The target is pantoate--beta-alanine ligase (AMP-forming) from Bacillales.

Target sequence, possibly one domain of the protein: MVTVVNKLFNIVMPDYAYFGKKDAQQLAIVEQMVKDFNHAVEIIGIDIVREADGLAKSSRNVYLTEQERQEAVHLSKSLLLAQALYQDGERQSKVIIDRVTQYLESHISGRIEEVAVYSYPQLVEQHEITGRIFISLAVKFSKARLIDNIIIGAE

Starting binder: DDDEKFFIFLFPNFEVDEDELDALLEEAIKHFPKHVKYYERRSEEVLERIKDDEDLREVYRVMRKVLRRFRRKWREYLRRQ

This is the structural model for those sequences.
């Protein structure tokens, strides 16, 4: 990914490159590459595009059953819970992970594949949160794997 | 000013989610409607330059898809004016 994007930037020299925040890890990596290689490209992170109820838009959403579609809004709601905990002063990543996991377990039938907290943009696990963080979710429903994330602490 | 600014769209692993792409294009068109002709011309030039580059095969595929959907979204935007 990074090698191909670097080659592309050298050939194309775009003024701006838009990158959806749905995969914030890739966004952070590309931002670092631009900095390391002194590309003039400005990387613009675009907020996750969502349905009216908060579900991240994805072509995979069509594979959700009606019940699963009703449950899927809880992915984004669990991230809002994490944000509220952070805003209320919680700085232990395990506490946030456990609370988000418990929330999801009580609201969805899918299998929770990931609830993780990383520093942003360094993408390092932290026991005690300092600075910006990236929270990542992955849930496997019957026929669809859904992902979502939030970046907290960036102002 | 922004008429000559070139934008590209990047997707993780070059896997395009069409609903996400459409929503991103709608936002971009709304903010930068004046540079559509420049974007189309520049995109065609880039596509021609990279079409035979084996390392950029997936980029080529993605850019073609983005340009096609951009044209469709632009026509839809104009109809709503």
């Amino acid at each position: 990914m990074v090698t191909v994007v670097n080659k592309l930037f050298n050939i194309v020299m775009p003024d701006y490159a838009y990158f959806g925040k749905k995969d914030a890890q890739q966004l952070a990596i590309v931002e670092q590459m631009v900095k390391d290689f002194n590309h003039a490209v400005e990387i613009i992170g675009i907020d996750i595009v969502r349905e009216a109820d908060g579900l991240a838009k994805s072509s995979r959403n069509v594979y959700l059953t009606e019940q699963e579609r009703q449950e899927a809004v809880h992915l984004s709601k669990s991230l809002l819970l994490a944000q509220a905990l952070y805003q209320d002063g919680e700085r232990q990543s395990k506490v946030i992970i456990d609370r988000v996991t418990q929330y999801l377990e009580s609201h969805i039938s899918g299998r929770i594949e990931e609830v993780a907290v990383y520093s942003y943009p360094q993408l390092v696990e932290q026991h005690e949160i300092t600075g910006r963080i990236f929270i990542s979710l992955a849930v496997k429903f019957s026929k669809a794997r859904l992902i979502d994330n939030i970046i907290i602490g960036a102002e | 000013d922004d008429d000559e600014k070139f934008f590209i769209f990047l997707f993780p692993n070059f896997e395009v989610d069409e609903d996400e792409l459409d929503a991103l294009l709608e936002e971009a068109i709304k903010h930068f409607p004046k540079h559509v002709k420049y974007y189309e011309r520049r995109s065609e030039e880039v596509l021609e330059r990279i079409k035979d580059d084996e390392d950029l095969r997936e980029v080529y595929r993605v850019m073609r898809k983005v340009l096609r959907r951009f044209r469709r979204k632009w026509r839809e935007y104009l109809r709503r004016q």

All structures and outcomes here reflect a computational picture of the interface, and none comes from an experiment.

The first design mutates the binder with F32→H and R49→E, and is favored by the calculation over the start. In a binder loop, F32 only grazes target Y18, whereas H32 rests against it and forms a hydrogen bond. In helix 2, E49 keeps the contact R49 had with target I11 but loses the hydrogen bond to its backbone. Histidine's polar ring plausibly suits a tyrosine neighbor, though the two mutations cannot be judged separately. This design becomes the current lead.

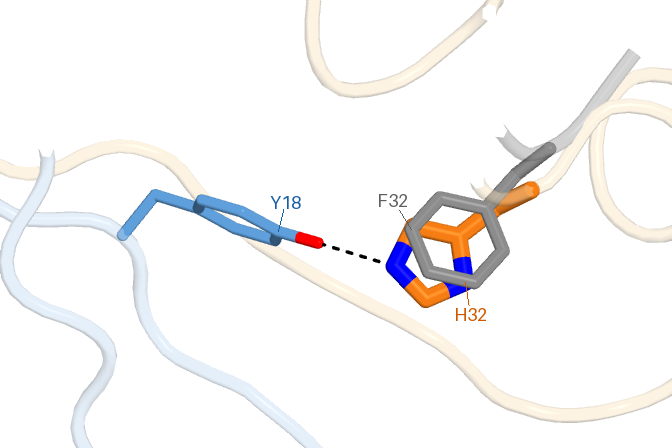
F32→H beside target Y18, with the old side chain in gray, the new one in orange and the target in blue. The close-ups each come from a single predicted structure, whose polar contacts are dashed; the text follows the consensus of the predictions, so the two can differ.

Adding F9→H and E20→Y lowers predicted affinity, so neither is kept. On the binder's strand, F9 lies against target Y18, while H9 only brushes it. In helix 1, Y20 makes fuller contact than the glutamate, meeting target K22 and V49. However, binder H32 loses its hydrogen bond and binder F14 leaves target M1 and V4. These losses may outweigh the new packing.

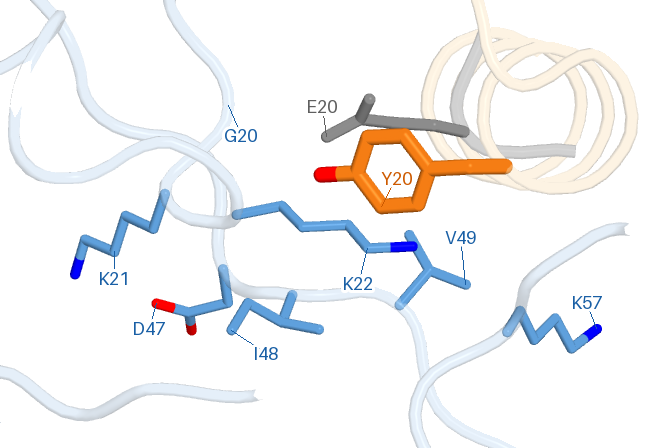
E20→Y near target G20, K22 and V49.

With K5→M and F7→L, the binder is predicted to bind worse, and the current lead stands. Loop position 5 still touches target D15 and Y16, and strand position 7 still touches target Y16 and Y18. Binder R42 loses a hydrogen bond to the backbone of target V12, but the contacts otherwise explain little. Leucine may fit two tyrosines less well than a flat aromatic ring does.

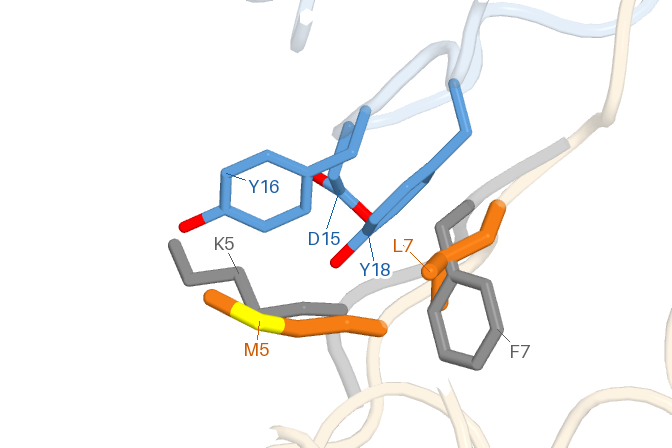
K5→M and F7→L with target D15, Y16 and Y18.

The helix 1 pair L25→I and E27→A raises predicted affinity, and both join the current lead. Position 25 has no lasting target contact with either side chain. E27 touches target I46, and A27 touches target Y18 as well, so a small nonpolar residue may suit this patch better than a charge. Binder E20 also settles against target G20, while binder I8 leaves target L8. The R42 hydrogen bond disappears here too, suggesting that it is dispensable.

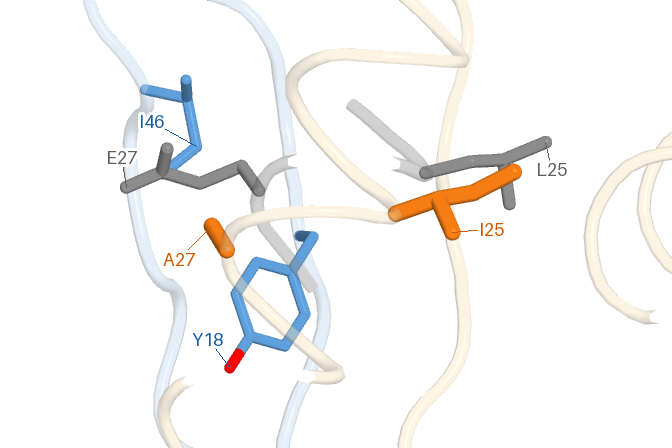
E27→A and L25→I with target Y18 and I46.

F7→P with Y60→R is strongly disfavored by the calculation and is dropped. P7 keeps contact with target Y18 but loses Y16, while position 60, in helix 3, stays off the interface. Proline lacks a backbone NH and generally fits strands poorly, which could matter where the binder's strand pairs with the target's.

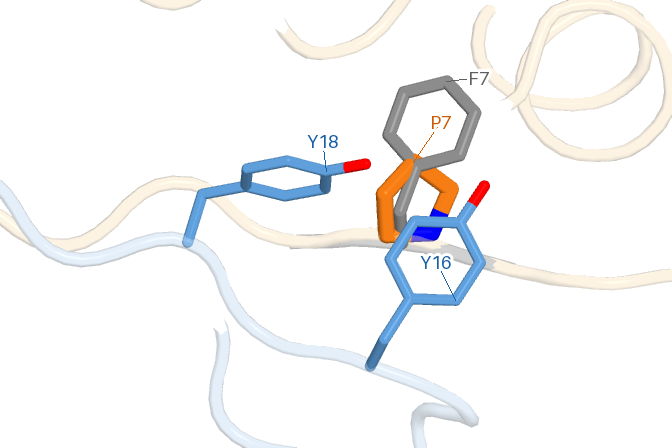
F7→P beside target Y16 and Y18.

F7→L returns alongside A28→V, and predicted affinity is much lower than for the current lead, which stays. L7 retains both target tyrosines, Y16 and Y18. In helix 1, V28 adds target I46 to alanine's contact with Y18, but binder A27 loses I46. Crowding by valine is possible, and so is a cost for removing the ring at position 7.

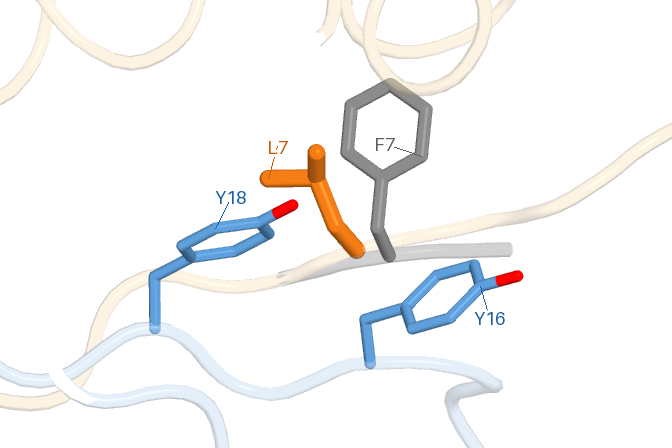
F7→L beside target Y16 and Y18.

A design with F7→M and L56→E is predicted to bind far worse and is set aside. M7 touches the same tyrosines as F7. Loop residue E56 keeps leucine's contact with target K7, adds a salt bridge to it and reaches target I11. These local contacts do not explain the result, although binder D19, E20 and H32 each lose packing. An added salt bridge is no guarantee of improvement.

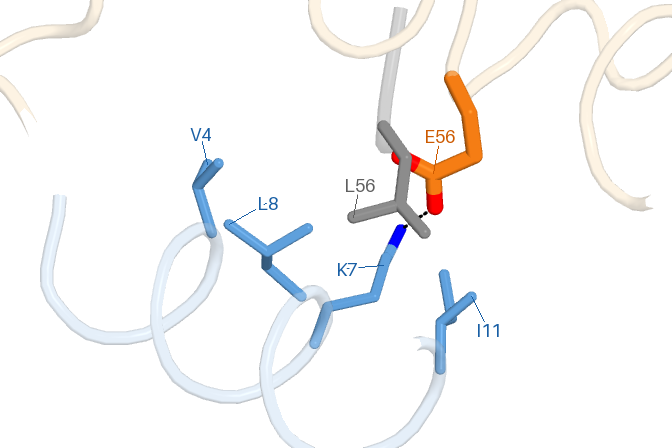
L56→E near target V4, K7, L8 and I11.

The calculation strongly disfavors E20→R with H31→F, both in helix 1, so the current lead is unchanged. R20 trades contact with target G20 for a salt bridge to target D23. F31 lies against target I44, where H31 only skimmed target Y18. Both new contacts look chemically reasonable, and the cost may lie in leaving G20 or in binder D19 parting from target K57.

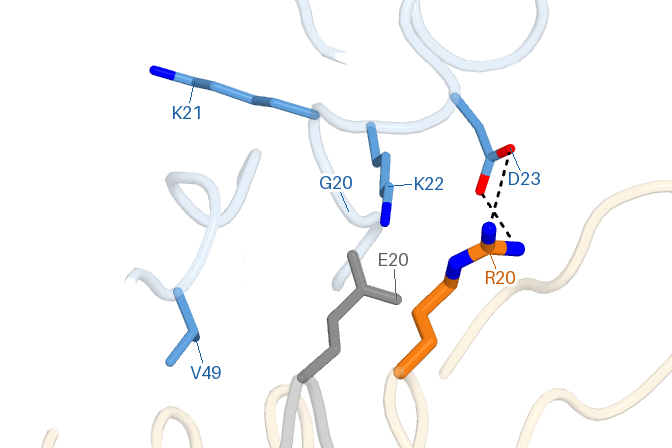
E20→R near target G20, K22 and D23.

Combining P12→A and L56→Y gives much lower predicted affinity, and both are discarded. Loop residue P12 rests on target F19 and Q26, whereas A12 touches target D23 and makes a backbone hydrogen bond to Q26. Y56 keeps target K7 and adds I11, but binder D53 and D55 lose their salt bridges to K7. Either a looser loop or the disrupted charge pairing could be responsible.

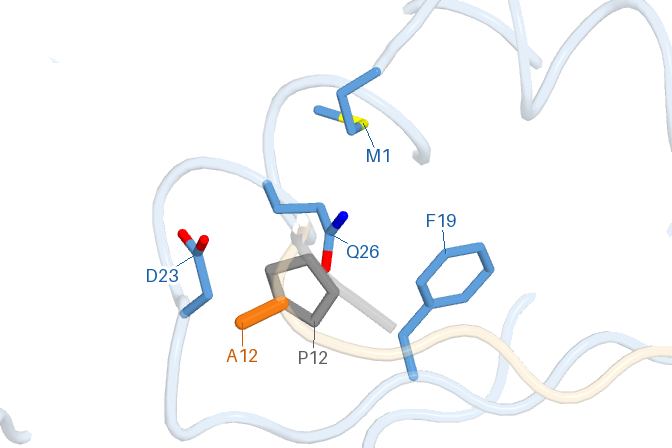
P12→A near target F19, D23 and Q26.

D19→A with H35→A leaves predicted affinity about the same, and the current lead is retained. In helix 1, A19 touches target K57 as the aspartate did, and loop position 35 has no stable target contact in either form. The charge at position 19 appears unnecessary here.

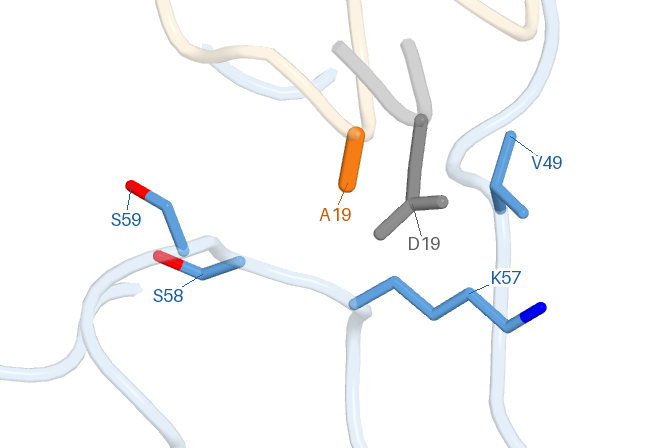
D19→A near target V49, K57, S58 and S59.

The loop mutations E4→Q and F14→L are predicted to make little difference and are not adopted. Position 4 just brushes target D15 either way. L14 gives up the contact F14 makes with target V4, suggesting that this contact contributes little.

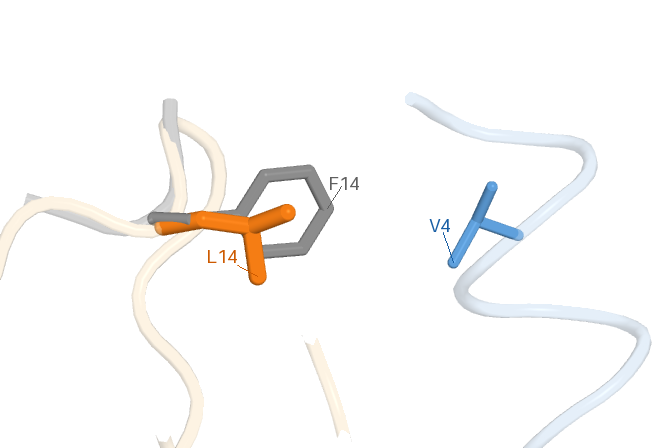
F14→L beside target V4.

With F9→S and R42→L, the design is predicted to bind much worse and goes no further. S9 replaces packing against target Y18 with a backbone hydrogen bond to it and contact with target F19. In helix 2, L42 loses arginine's light touch on target I11 and V12. The whole binder shifts, and its F6 leaves target V12 and P14. The ring at position 9 may help hold the binder in place, though the change at 42 could also contribute.

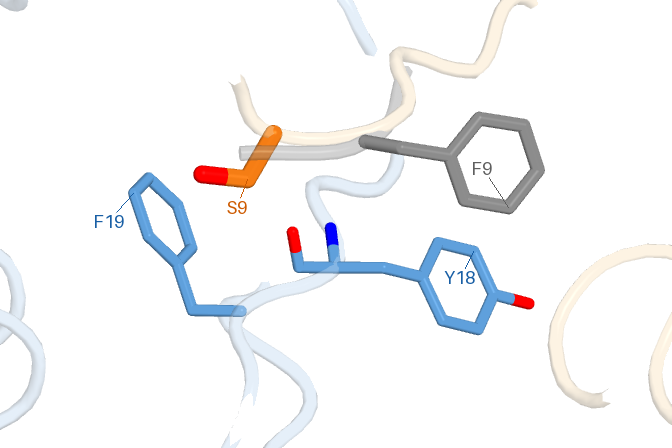
F9→S beside target Y18 and F19.

Predicted affinity is lower with F9→L and E20→D, so the current lead remains. L9 still touches target Y18, and the shorter D20 exchanges target G20 for a salt bridge with target K22. Binder L10 loses target A17, and binder P12 loses target F19. Preserving hydrophobicity and charge may not be enough when shape and reach change.

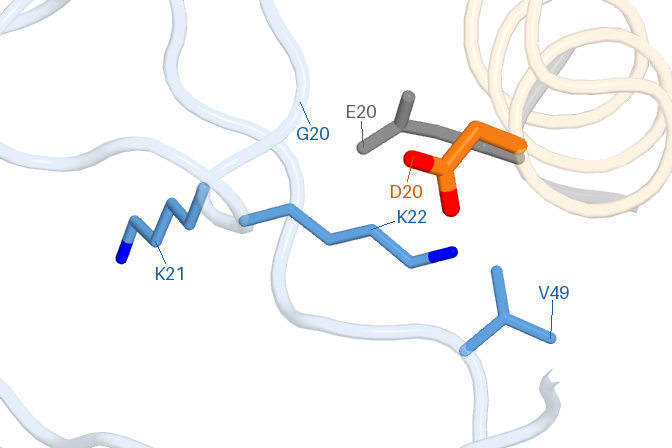
E20→D near target G20 and K22.

K5→E together with F7→Y is heavily disfavored by the calculation, and neither is carried forward. E5 keeps target D15 and Y16 and adds a hydrogen bond to Y16, while Y7 keeps both target tyrosines. Binder L10 and P12 again lose target A17 and F19, respectively. The contacts at the mutated sites give no clear reason. If position 7 is responsible, it needs phenylalanine specifically, since aromatic character is preserved here.

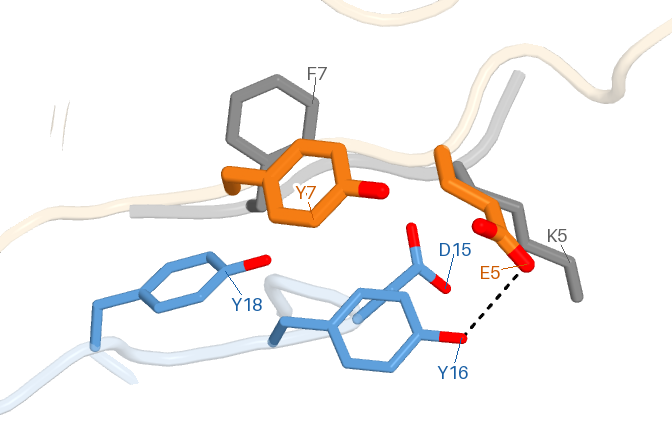
F7→Y and K5→E with target D15, Y16 and Y18.

The design with L10→H and H35→S is predicted to bind better and becomes the current lead. Loop residue L10 lies against target F9, A17 and F19 and pairs with the backbone of target Y18, yet H10 has no lasting target contact. Position 35 remains off the interface.

The binder's strand appears to slide by one residue. Binder K5 takes over from F6 in pairing with the backbone of target D15 and Y16. Binder F7 now pairs with target Y16 and Y18, and binder F9 with target Y18. Because side chains alternate sides along a strand, this shift changes what they face. Binder F7 meets target V12 and P14, while binder F9 nestles among target L8, F9, V12, P14, A17 and F19. Seating these rings on a hydrophobic surface plausibly explains the gain, although neither mutation is tested alone.

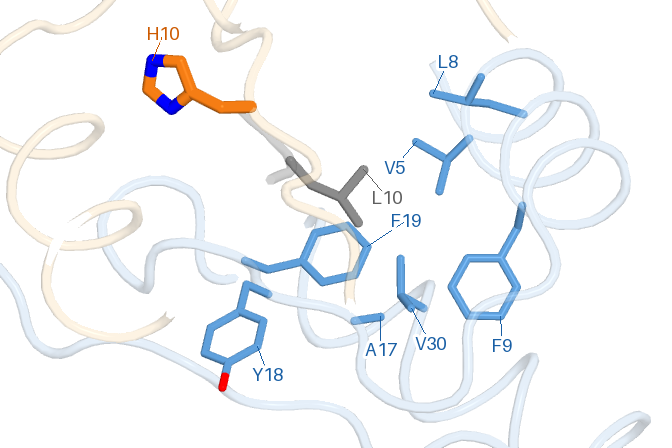
L10→H near target F9, A17, Y18 and F19.

D19→G with E20→R sharply lowers predicted affinity, and the pair is rejected. G19 loses the aspartate's contacts with target V49 and K57, and glycine may also loosen helix 1. E20 touches target G20 and hydrogen-bonds to the backbone of target K22. R20 instead forms a salt bridge with target D23 but puts a positive charge beside K22, which loses its salt bridge with binder D17. Repulsion may therefore add to the cost.

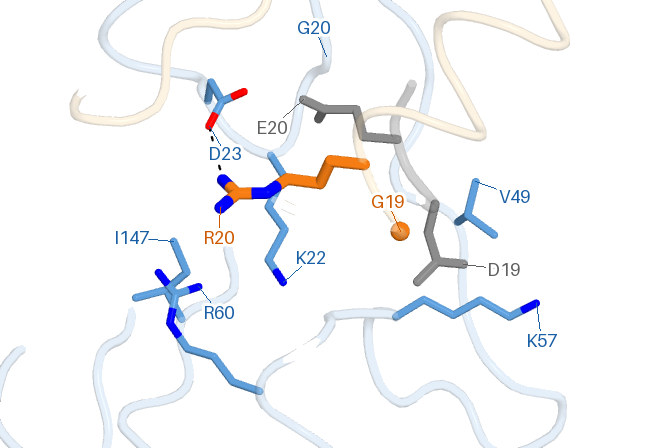
E20→R and D19→G near target K22, D23, V49 and K57.

For E4→M with F9→Y, predicted binding is far worse, and the current lead holds. M4 loses the glutamate's contact with target Y16 and only grazes target D15. Y9 keeps the backbone bond to target Y18 and contact with target F19, but leaves the rest of the hydrophobic patch for target V5 and Q26. A likely inference is that its hydroxyl is poorly accommodated where phenylalanine sits.

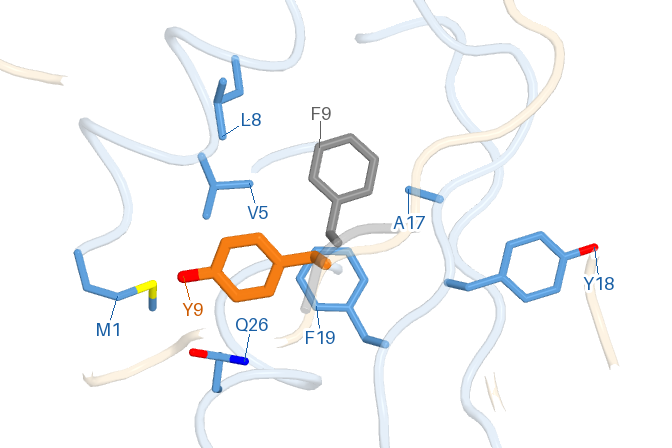
F9→Y near target V5, L8, F19 and Q26.

The best design overall carries L10→H, L25→I, E27→A, F32→H, H35→S and R49→E. It is predicted to bind far better than the start, and its interface is modelled with confidence.

Final binder: DDDEKFFIFHFPNFEVDEDELDALIEAAIKHHPKSVKYYERRSEEVLEEIKDDEDLREVYRVMRKVLRRFRRKWREYLRRQ

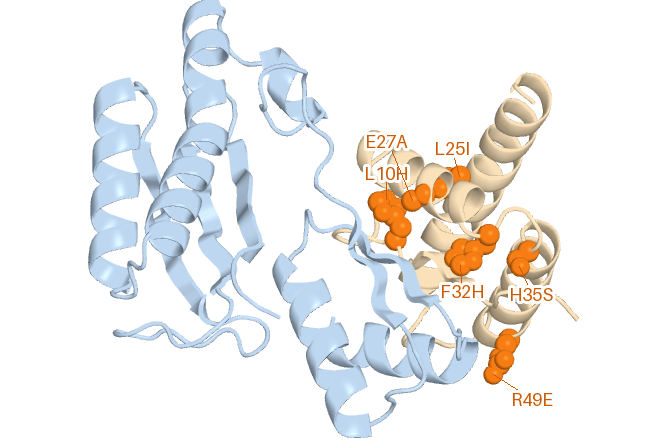
The final complex, with the target in pale blue, the binder in pale orange and side chains that differ from the start as orange spheres.

The predictions favor a binder strand whose positions 5, 7 and 9 pair with the backbone of target D15, Y16 and Y18, with phenylalanines at 7 and 9 covering the neighboring hydrophobic surface. Around target Y18 and I46, the favored design places nonpolar F6 and L24, small alanines at 27 and 28, and a hydrogen-bonding histidine at 32. Its acidic residues face target lysines: binder D17 and E20 at K22, and binder D53 and D55 at K7.

Since mutations come in pairs, preferences at single positions remain inferences. Even so, the predictions disfavor every design that replaces binder F7, F9 or E20, even conservatively. They also caution against proline in the strand, glycine at 19, a positive charge beside target K22, and new salt bridges gained at the expense of existing packing.